# Mutating a minibinder against a Shewanella acetyltransferase

The target was a GCN5-related N-acetyltransferase from Shewanella.

Target sequence: MLELYTDRLRLRSVISSDWDNFLYTHSSEQLNEFVRKPQAESVIRQKFERVLANRDFSEGEWLLTIIEDVHTQDFIGFIGLQNSDAEMGQMQVGYMIHPKAHGQGFASESLQAIIDWACLSFKPHKFIAYCIEQNIASTKVLEKCGFVREGLLRENCKIGEQWFDDCLYGLLAAQRC

Starting binder sequence: MEYAEIFRLARKLLRRQFPNADLRFFMINREDPDRLRAFYRDGSDLRKLYFRLYEIAEVLKEE

This is the structural model for those sequences.
């Protein structure tokens, strides 16, 4: 079980009482505008149960954490790592921040912490992230954390009826670790 | 002592020993909650150091 503390944030493993916040972030049209079409609650429940059940960092699985304000204990969002390729030491990052917490540097603070923790824990080679080109807020967070845009995948993501270009960002662990 | 205050005090204690260190985060072992594992950078290296909660509390008393 993961639990770490930064200057303003607590990052901890998901527990069963996090369901309401998990449902909100995964069903909000605003938060998923650049990610996916809103999913049925039953699909979101299945994802939540998988996250609760998966306590090791098996290849292909997500290690997801809750982000909380250490002063107020308010829910800030989710951030996680996917063990994308254990043999090559490749991990994907992903996060979602509650709209009330936007614009305060919480995404970058949490991302820097989870990357540093992952470097110590797993000694990966590389972190990757995907985000559609229109998601400027996410691209700025990635760049602030040292990620470099490595490619553009044309029409790689369909959201509703529209295709979007997907940006590939990378960060070599040697530049952090 | 609240965790928000612990980070500030741990950073202060860390910098007494390593003046240029940048505290990144800390972790608590729930099986030994009196001990904090502090993770910091000094230059490019990410390093760790253990503090006891009483050491952190002594920094607060000096304020």
């Amino acid at each position: 079980m993961l639990e770490l503390y930064t200057d303003r944030l607590r990052l901890r493993s998901v527990i069963s009482s996090d369901w309401d916040n998990f449902l909100y972030t995964h069903s909000s049209e605003q938060l998923n505008e650049f990610v996916r079409k809103p999913q049925a609650e039953s699909v979101i429940r299945q994802k939540f149960e998988r996250v609760l059940a998966n306590r090791d960092f098996s290849e292909g699985e997500w290690l997801l954490t809750i982000i909380e304000d250490v002063h107020t204990q308010d829910f800030i969002g989710f951030i996680g790592l996917q063990n994308s390729d254990a043999e090559m030491g490749q991990m994907q990052v992903g996060y979602m921040i509650h709209p009330k917490a936007h614009g305060q540097g919480f995404a970058s603070e949490s991302l820097q912490a989870i990357i540093d923790w992952a470097c110590l824990s797993f000694k990966p080679h590389k972190f990757i992230a995907y985000c559609i080109e229109q998601n400027i807020a996410s691209t700025k967070v990635l760049e602030k954390c040292g990620f470099v845009r490595e490619g553009l995948l044309r029409e790689n993501c369909k959201i509703g009826e529209q295709w979007f270009d997907d940006c590939l960002y990378g960060l070599l662990a040697a530049q952090r670790c | 002592m609240e965790y928000a205050e612990i980070f500030r005090l741990a950073r202060k204690l860390l910098r007494r020993q390593f003046p240029n260190a940048d505290l990144r985060f800390f972790m608590i072992n729930r099986e030994d909650p009196d001990r904090l594992r502090a993770f910091y950078r000094d230059g490019s290296d990410l390093r760790k150091l253990y503090f006891r909660l009483y050491e952190i509390a002594e920094v607060l008393k000096e304020e």

All structures, and each mutation's effect on binding, were computed rather than measured.

## 1. Phe25Val + Ile28Thr

Computed for Phe25Val + Ile28Thr: much weaker binding to the target. In the binder's first strand, Phe25 had rested against the target's Leu4, Ala113, Asp116 and Trp117, while Ile28 only grazed the target's Tyr5. The mutant could not be placed reliably, so its contacts were unknown. Both mutations removed nonpolar surface, and either could have been responsible. The starting design remained the parent.

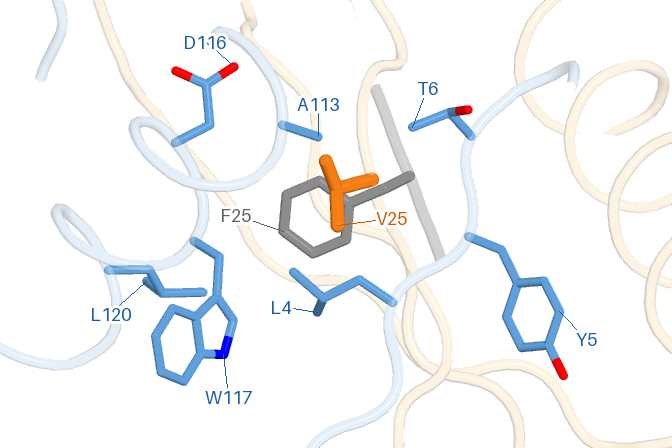
Phe25Val near target Leu4, Ala113, Asp116 and Trp117, with the old side chain in gray, the new one in orange and target residues in blue. Only one of the repeated predictions is pictured each time, with dashes for its possible hydrogen bonds; the text counts only contacts that most of the models share.

## 2. Phe25Ser + Ile28Ala

For Phe25Ser + Ile28Ala, the predicted binding verdict was strongly unfavorable. The same two binder side chains became smaller still, and again no dependable bound arrangement emerged. It was tempting to blame the lost ring, given its broad contact with the target, but Ile28 had changed both times as well. Neither mutation was kept.

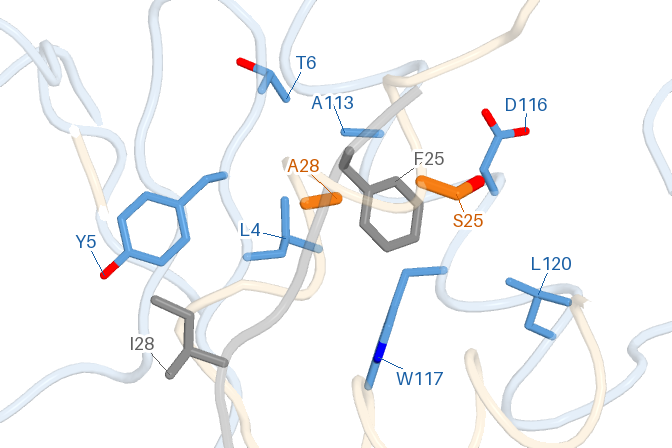
Phe25Ser + Ile28Ala laid onto the parent's pose, near target Leu4, Tyr5, Asp116 and Trp117.

## 3. Asp45Arg + Leu49Ile

With the binder carrying Asp45Arg + Leu49Ile, its affinity was predicted to rise. Both positions lay in the third strand, and neither touched the target consistently before or after, so contacts did not explain the gain. Reversing a charge might have altered longer-range electrostatics, and the β-branched isoleucine generally suits a strand, but the two effects were not separated. This mutant became the parent.

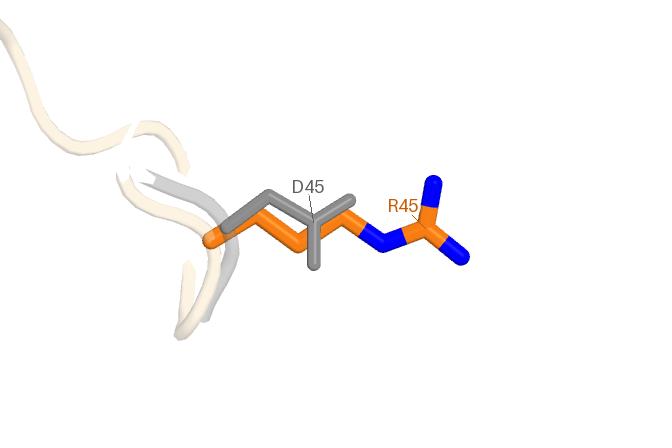
Asp45Arg, with no target residue close enough to be drawn.

## 4. Phe25Trp + Arg41His

Under Phe25Trp + Arg41His, the modelled interface became weaker. Trp25 kept the phenylalanine's contacts and also reached the target's Leu120. In the binder's second strand, Arg41 had formed a salt bridge with target Asp116 and a hydrogen bond to the backbone of target Arg176; the shorter, mostly neutral histidine made neither. Binder Arg24 also lost its hydrogen bond to target Gln112. These polar losses may have outweighed the added packing, although the bulkier ring could itself have fitted poorly. The parent was retained.

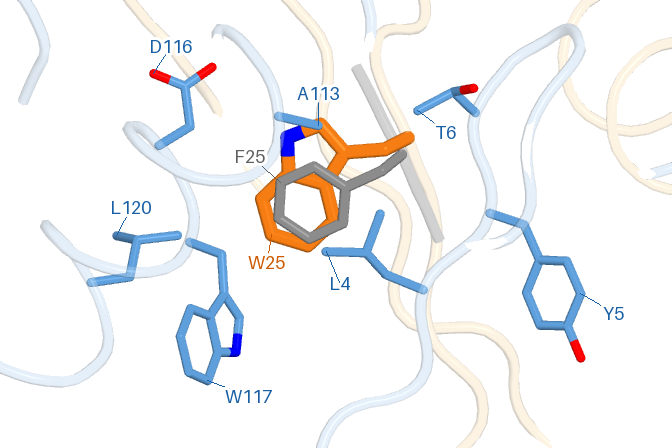
Phe25Trp beside target Leu4, Asp116, Trp117 and Leu120.

## 5. Arg11Asn

Computed for Arg11Asn: essentially unaltered binding. Arg11, in the binder's first helix, had formed a salt bridge with Asp7 in a target loop, whereas asparagine made no lasting contact. The bridge apparently contributed little, as is common when water competes for both charges. The mutation was not carried forward.

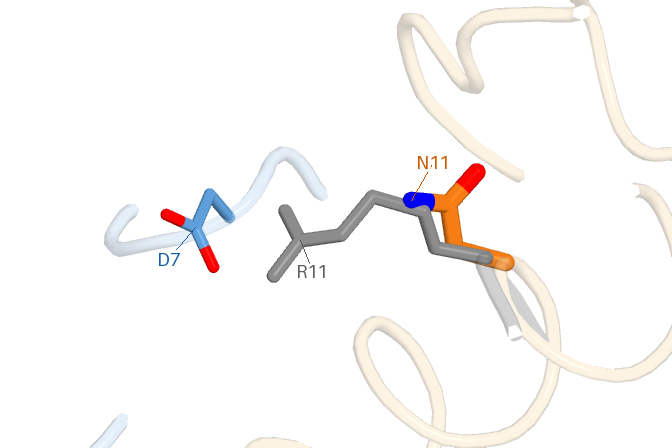
Arg11Asn beside target Asp7.

## 6. Met27Asp + Ile28Thr

For Met27Asp + Ile28Thr, the computed verdict on binding was very unfavorable. Binder Met27 had lain against the target's Leu4 and Trp117, and aspartate kept only the Leu4 contact. Thr28, like the isoleucine, merely brushed target Glu3 and Tyr5. Placing a carboxylate beside nonpolar residues was plausibly costly. However, every mutant that replaced Ile28 had fared badly, so that side chain may have mattered more than its light contacts suggested. The parent stayed unchanged.

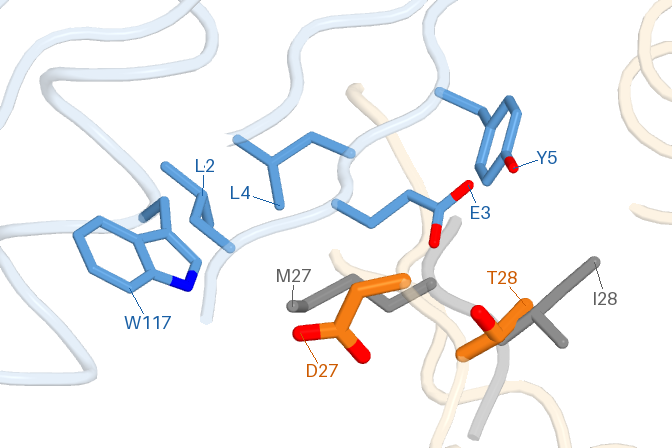
Met27Asp + Ile28Thr near target Glu3, Leu4, Tyr5 and Trp117.

## 7. Phe7Arg + Leu46Met

When the binder carried Phe7Arg + Leu46Met, its predicted affinity fell sharply. Phe7 in the first helix had covered the target's Thr6 and Asp7, and Leu46 in the third strand had met the target's Asp116 and Leu120. The mutant yielded no trustworthy complex, so there was no evidence that arginine could pair with Asp7. Two separate packing sites had changed at once, leaving the cause unresolved, and both mutations were dropped.

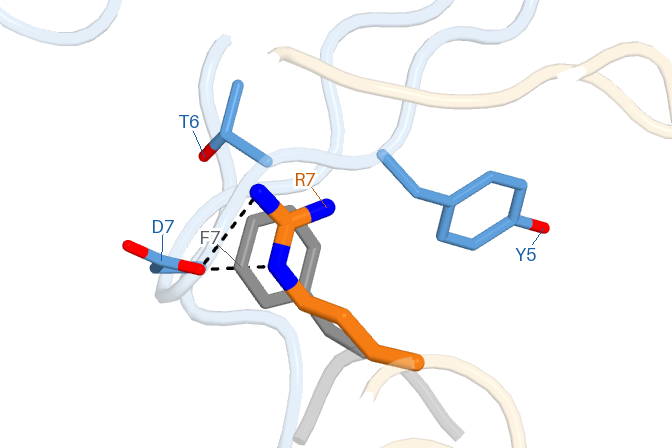
Phe7Arg next to target Tyr5, Thr6 and Asp7.

## 8. Leu23Asn

Under Leu23Asn, the interface was predicted to become far weaker. Leu23, in the binder's first strand, had no persistent target contact, yet the mutant could not be positioned with confidence. Interface contacts thus offered no explanation. The leucine may have supported the binder's own fold, a role that a polar asparagine would fill poorly. The parent kept Leu23.

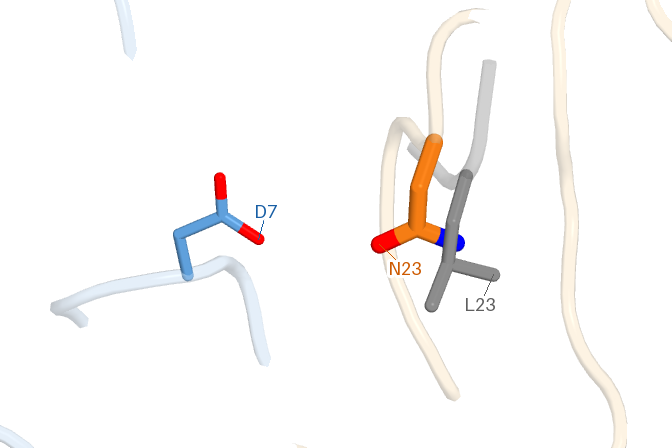
Leu23Asn with target Asp7.

## 9. Phe26Asn

Computed for Phe26Asn: greatly weakened binding. Binder Phe26 had joined the first strand to target Tyr5 through a hydrogen bond between backbones, and had also packed against that residue. With asparagine, the binding arrangement was uncertain. Since asparagine has the same backbone groups, the loss probably arose from the side chain, whose ring may have shielded the pairing or steadied the strand. The mutation was discarded.

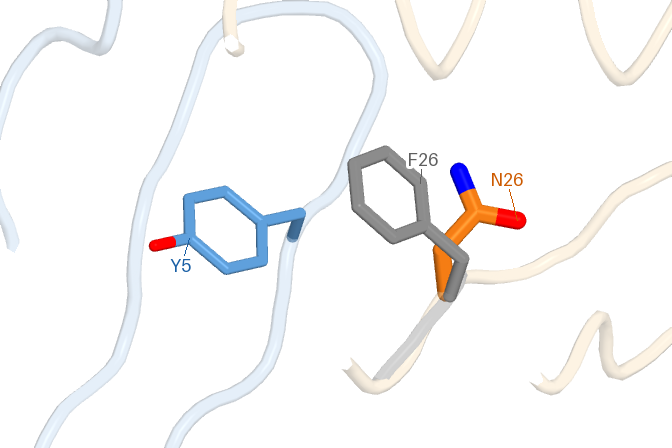
Phe26Asn beside target Tyr5.

## 10. Phe25Ser + Lys48Ser

For Phe25Ser + Lys48Ser, the predicted binding verdict was favorable. Ser25 gave up the ring's packing and only skimmed target Leu4, Tyr5, Thr6 and Ala113. In the third strand, Ser48 lightly touched target Leu120, where lysine had made no regular contact.

The surrounding contacts shifted. Binder Ile28 gained a backbone hydrogen bond with target Glu3, binder Phe39 reached target Trp117, and binder Met27 moved from target Leu4 to Leu2. The binder's Ala4 and Arg24 lost their respective contacts with target His71 and Gln112. Smaller side chains may have let the strands pair more fully, though neither mutation could be credited alone. Because Ser25 was tolerated here, suspicion for the second mutant's decline shifted toward Ile28Ala, albeit in a different background. This mutant became the parent.

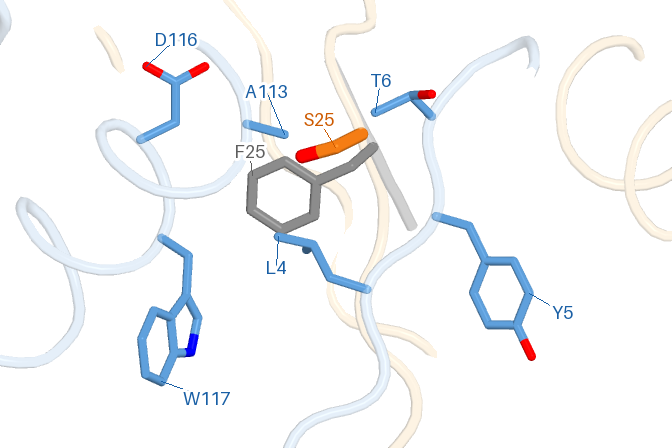
Phe25Ser near target Leu4, Tyr5, Thr6 and Ala113.

## 11. Met27Tyr + Arg45Lys

With Met27Tyr + Arg45Lys in the binder, affinity was expected to fall steeply. Tyr27 kept the contact with target Leu2 and added Trp117, while Lys45 lost the arginine's faint touch on target Cys177. Binder Arg24 and Arg41 regained links to target Gln112 and Asp116, respectively. The binder's loop residue Arg30 lost its salt bridge with target Glu3, but also moved away from the like-charged target Arg10. These mixed changes did not readily explain so large a drop; a rigid ring may have fitted less well than flexible methionine. The parent was retained.

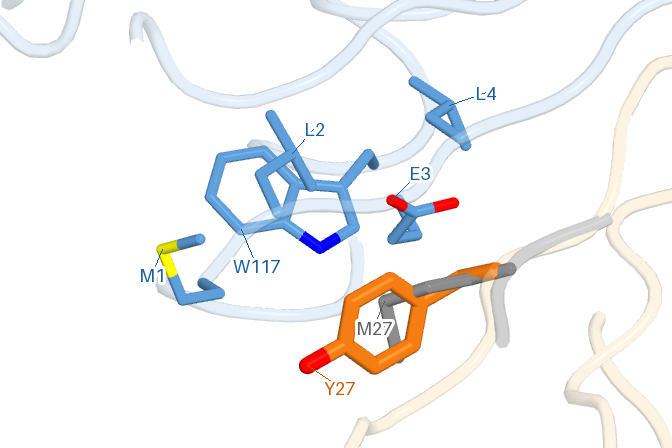
Met27Tyr near target Leu2, Glu3, Leu4 and Trp117.

## 12. Phe7Tyr

Under Phe7Tyr, the modelled interface became neither appreciably stronger nor weaker. Tyrosine lay against target Thr6 and Asp7 just as phenylalanine had. The shared aromatic ring seemed sufficient for this loop, with no evident benefit from the hydroxyl. The parent kept Phe7.

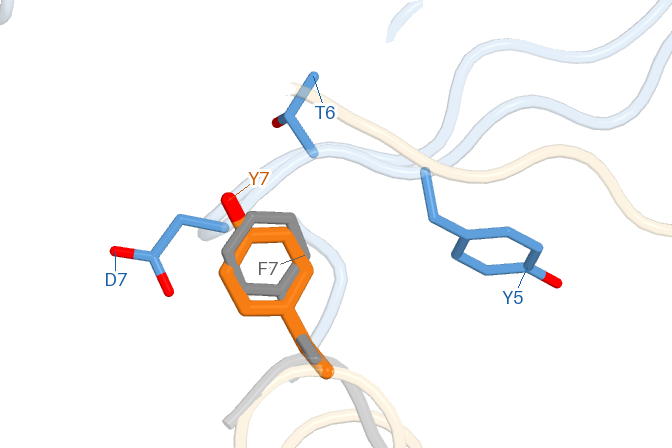
Phe7Tyr next to target Tyr5, Thr6 and Asp7.

## 13. Met27Arg + Leu46Phe

Computed for Met27Arg + Leu46Phe: weaker binding. Arg27 maintained the packing with target Leu2 and added a hydrogen bond to the backbone of target Met1. Phe46 still met target Asp116 and Leu120 but lost the leucine's contact with Cys177. Either a charge near nonpolar surface or a poorer shape match at binder position 46 could have outweighed the new bond. Neither mutation was kept.

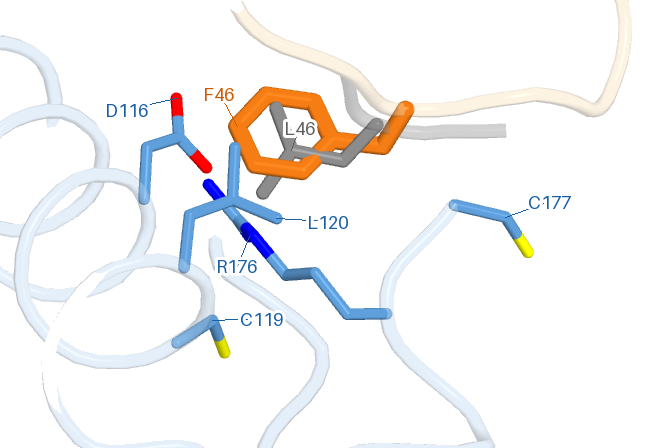
Leu46Phe near target Asp116, Leu120 and Cys177.

## 14. Phe39Ile

For Phe39Ile, the computed verdict on binding was favorable. In the binder's second strand, Phe39 had contacted target Leu4, Trp117 and Leu120, whereas isoleucine met only Leu120. Meanwhile, binder Met27 switched from target Leu2 to Trp117. A compact, strand-favoring side chain may have let its neighbors settle better against the target helix, even while touching less itself. This mutant became the parent.

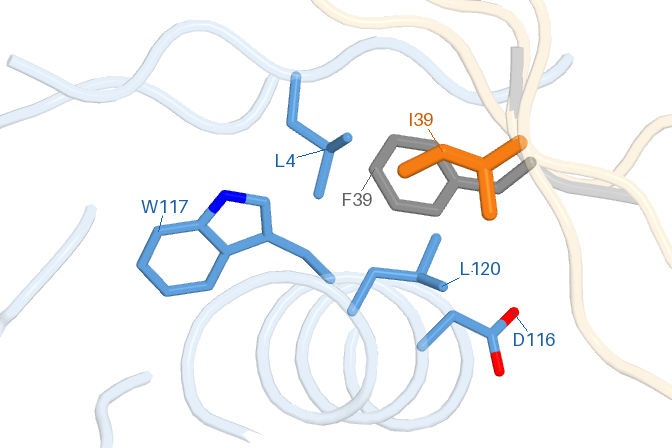
Phe39Ile near target Leu4, Asp116, Trp117 and Leu120.

## 15. Arg24Ser

Once the binder carried Arg24Ser, its predicted affinity rose. Arg24, in the first strand, had formed a salt bridge with target Asp116 but sat close to the positive target Arg176. Serine hydrogen-bonded to Asp116 and nestled against it, probably preserving a useful partner while relieving repulsion. Elsewhere, binder Tyr3 gained contacts with target Arg10, Val70 and Gln73, while binder Phe26 and Met27 lost their packing on target Tyr5 and Trp117, respectively. The mutation was carried into the parent.

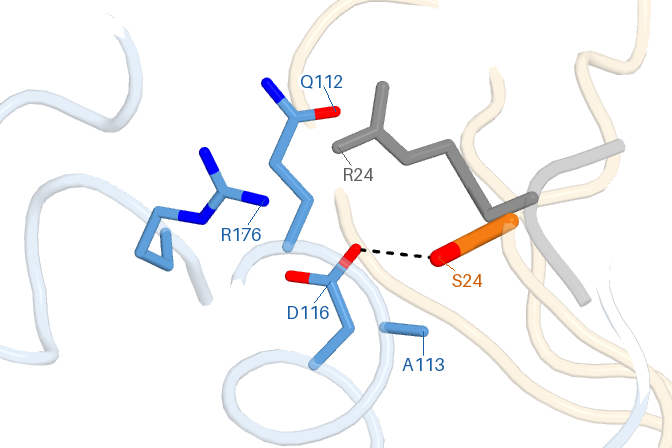
Arg24Ser near target Gln112, Ala113, Asp116 and Arg176.

## 16. Tyr3Ala

Under Tyr3Ala, the interface was predicted to weaken. Tyr3, in the binder's first helix, had spanned target Tyr5, Arg10, Val70 and Gln73; alanine reached only Tyr5. Binder Ala4 also let go of target Val70 and His71, and binder Ile6 of target Tyr5. Renewed packing by binder Phe26 and Met27 did not compensate, suggesting that the large ring helped seat the helix. The parent kept Tyr3.

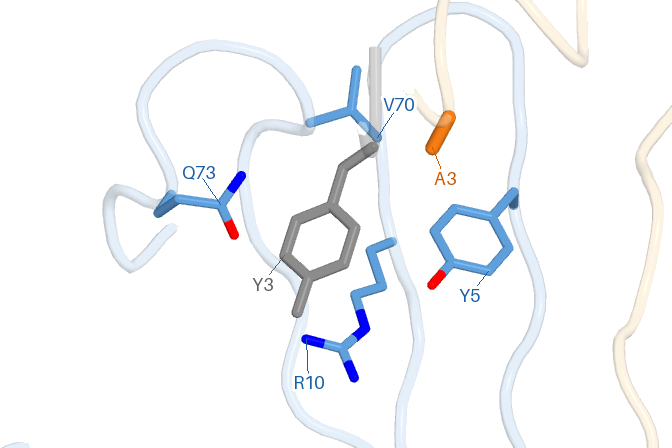
Tyr3Ala near target Tyr5, Arg10, Val70 and Gln73.

## The resulting design

The best design combined Arg24Ser + Phe25Ser + Phe39Ile + Asp45Arg + Lys48Ser + Leu49Ile. It was predicted to bind far better than the starting design, and its interface was modelled with confidence.

Final binder sequence: MEYAEIFRLARKLLRRQFPNADLSSFMINREDPDRLRAIYRDGSRLRSIYFRLYEIAEVLKEE

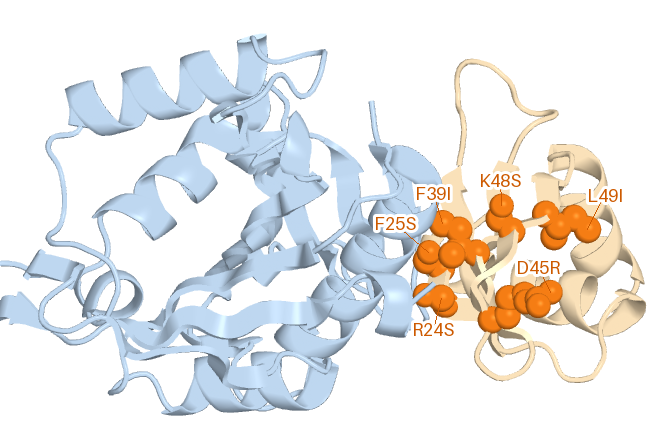
The whole final complex, with the target in pale blue, the binder in pale orange and side chains that differ from the start as orange spheres.

## What the predictions favored

The predictions favored a binder strand paired with the target's N-terminal strand, through backbone hydrogen bonds from binder Phe26 to target Tyr5 and from binder Ile28 to target Glu3. Along that binder strand, they preferred a small hydrogen-bonding residue at 24, an aromatic ring at 26 and flexible, nonpolar methionine at 27. Serine suited position 25 when accompanied by Ser48.

In the binder's helix, they favored a large ring at position 3 and accepted phenylalanine or tyrosine at 7. Medium-sized aliphatic residues, binder Ile39 and Leu46, covered the target helix around Leu120. Binder arginines completed the interface: Arg41 engaged target Asp116 and the backbone of Arg176, while the untested Arg30 and Arg37 met target Glu3 and Ser121.

The predictions argued against asparagine at binder positions 23 and 26, alanine at 3, and arginine at 24 beside target Arg176. Replacing binder Met27, Ile28, Arg41 or Leu46, or placing arginine at 7, also accompanied weaker predicted binding, though only in paired mutations, so those warnings were less certain.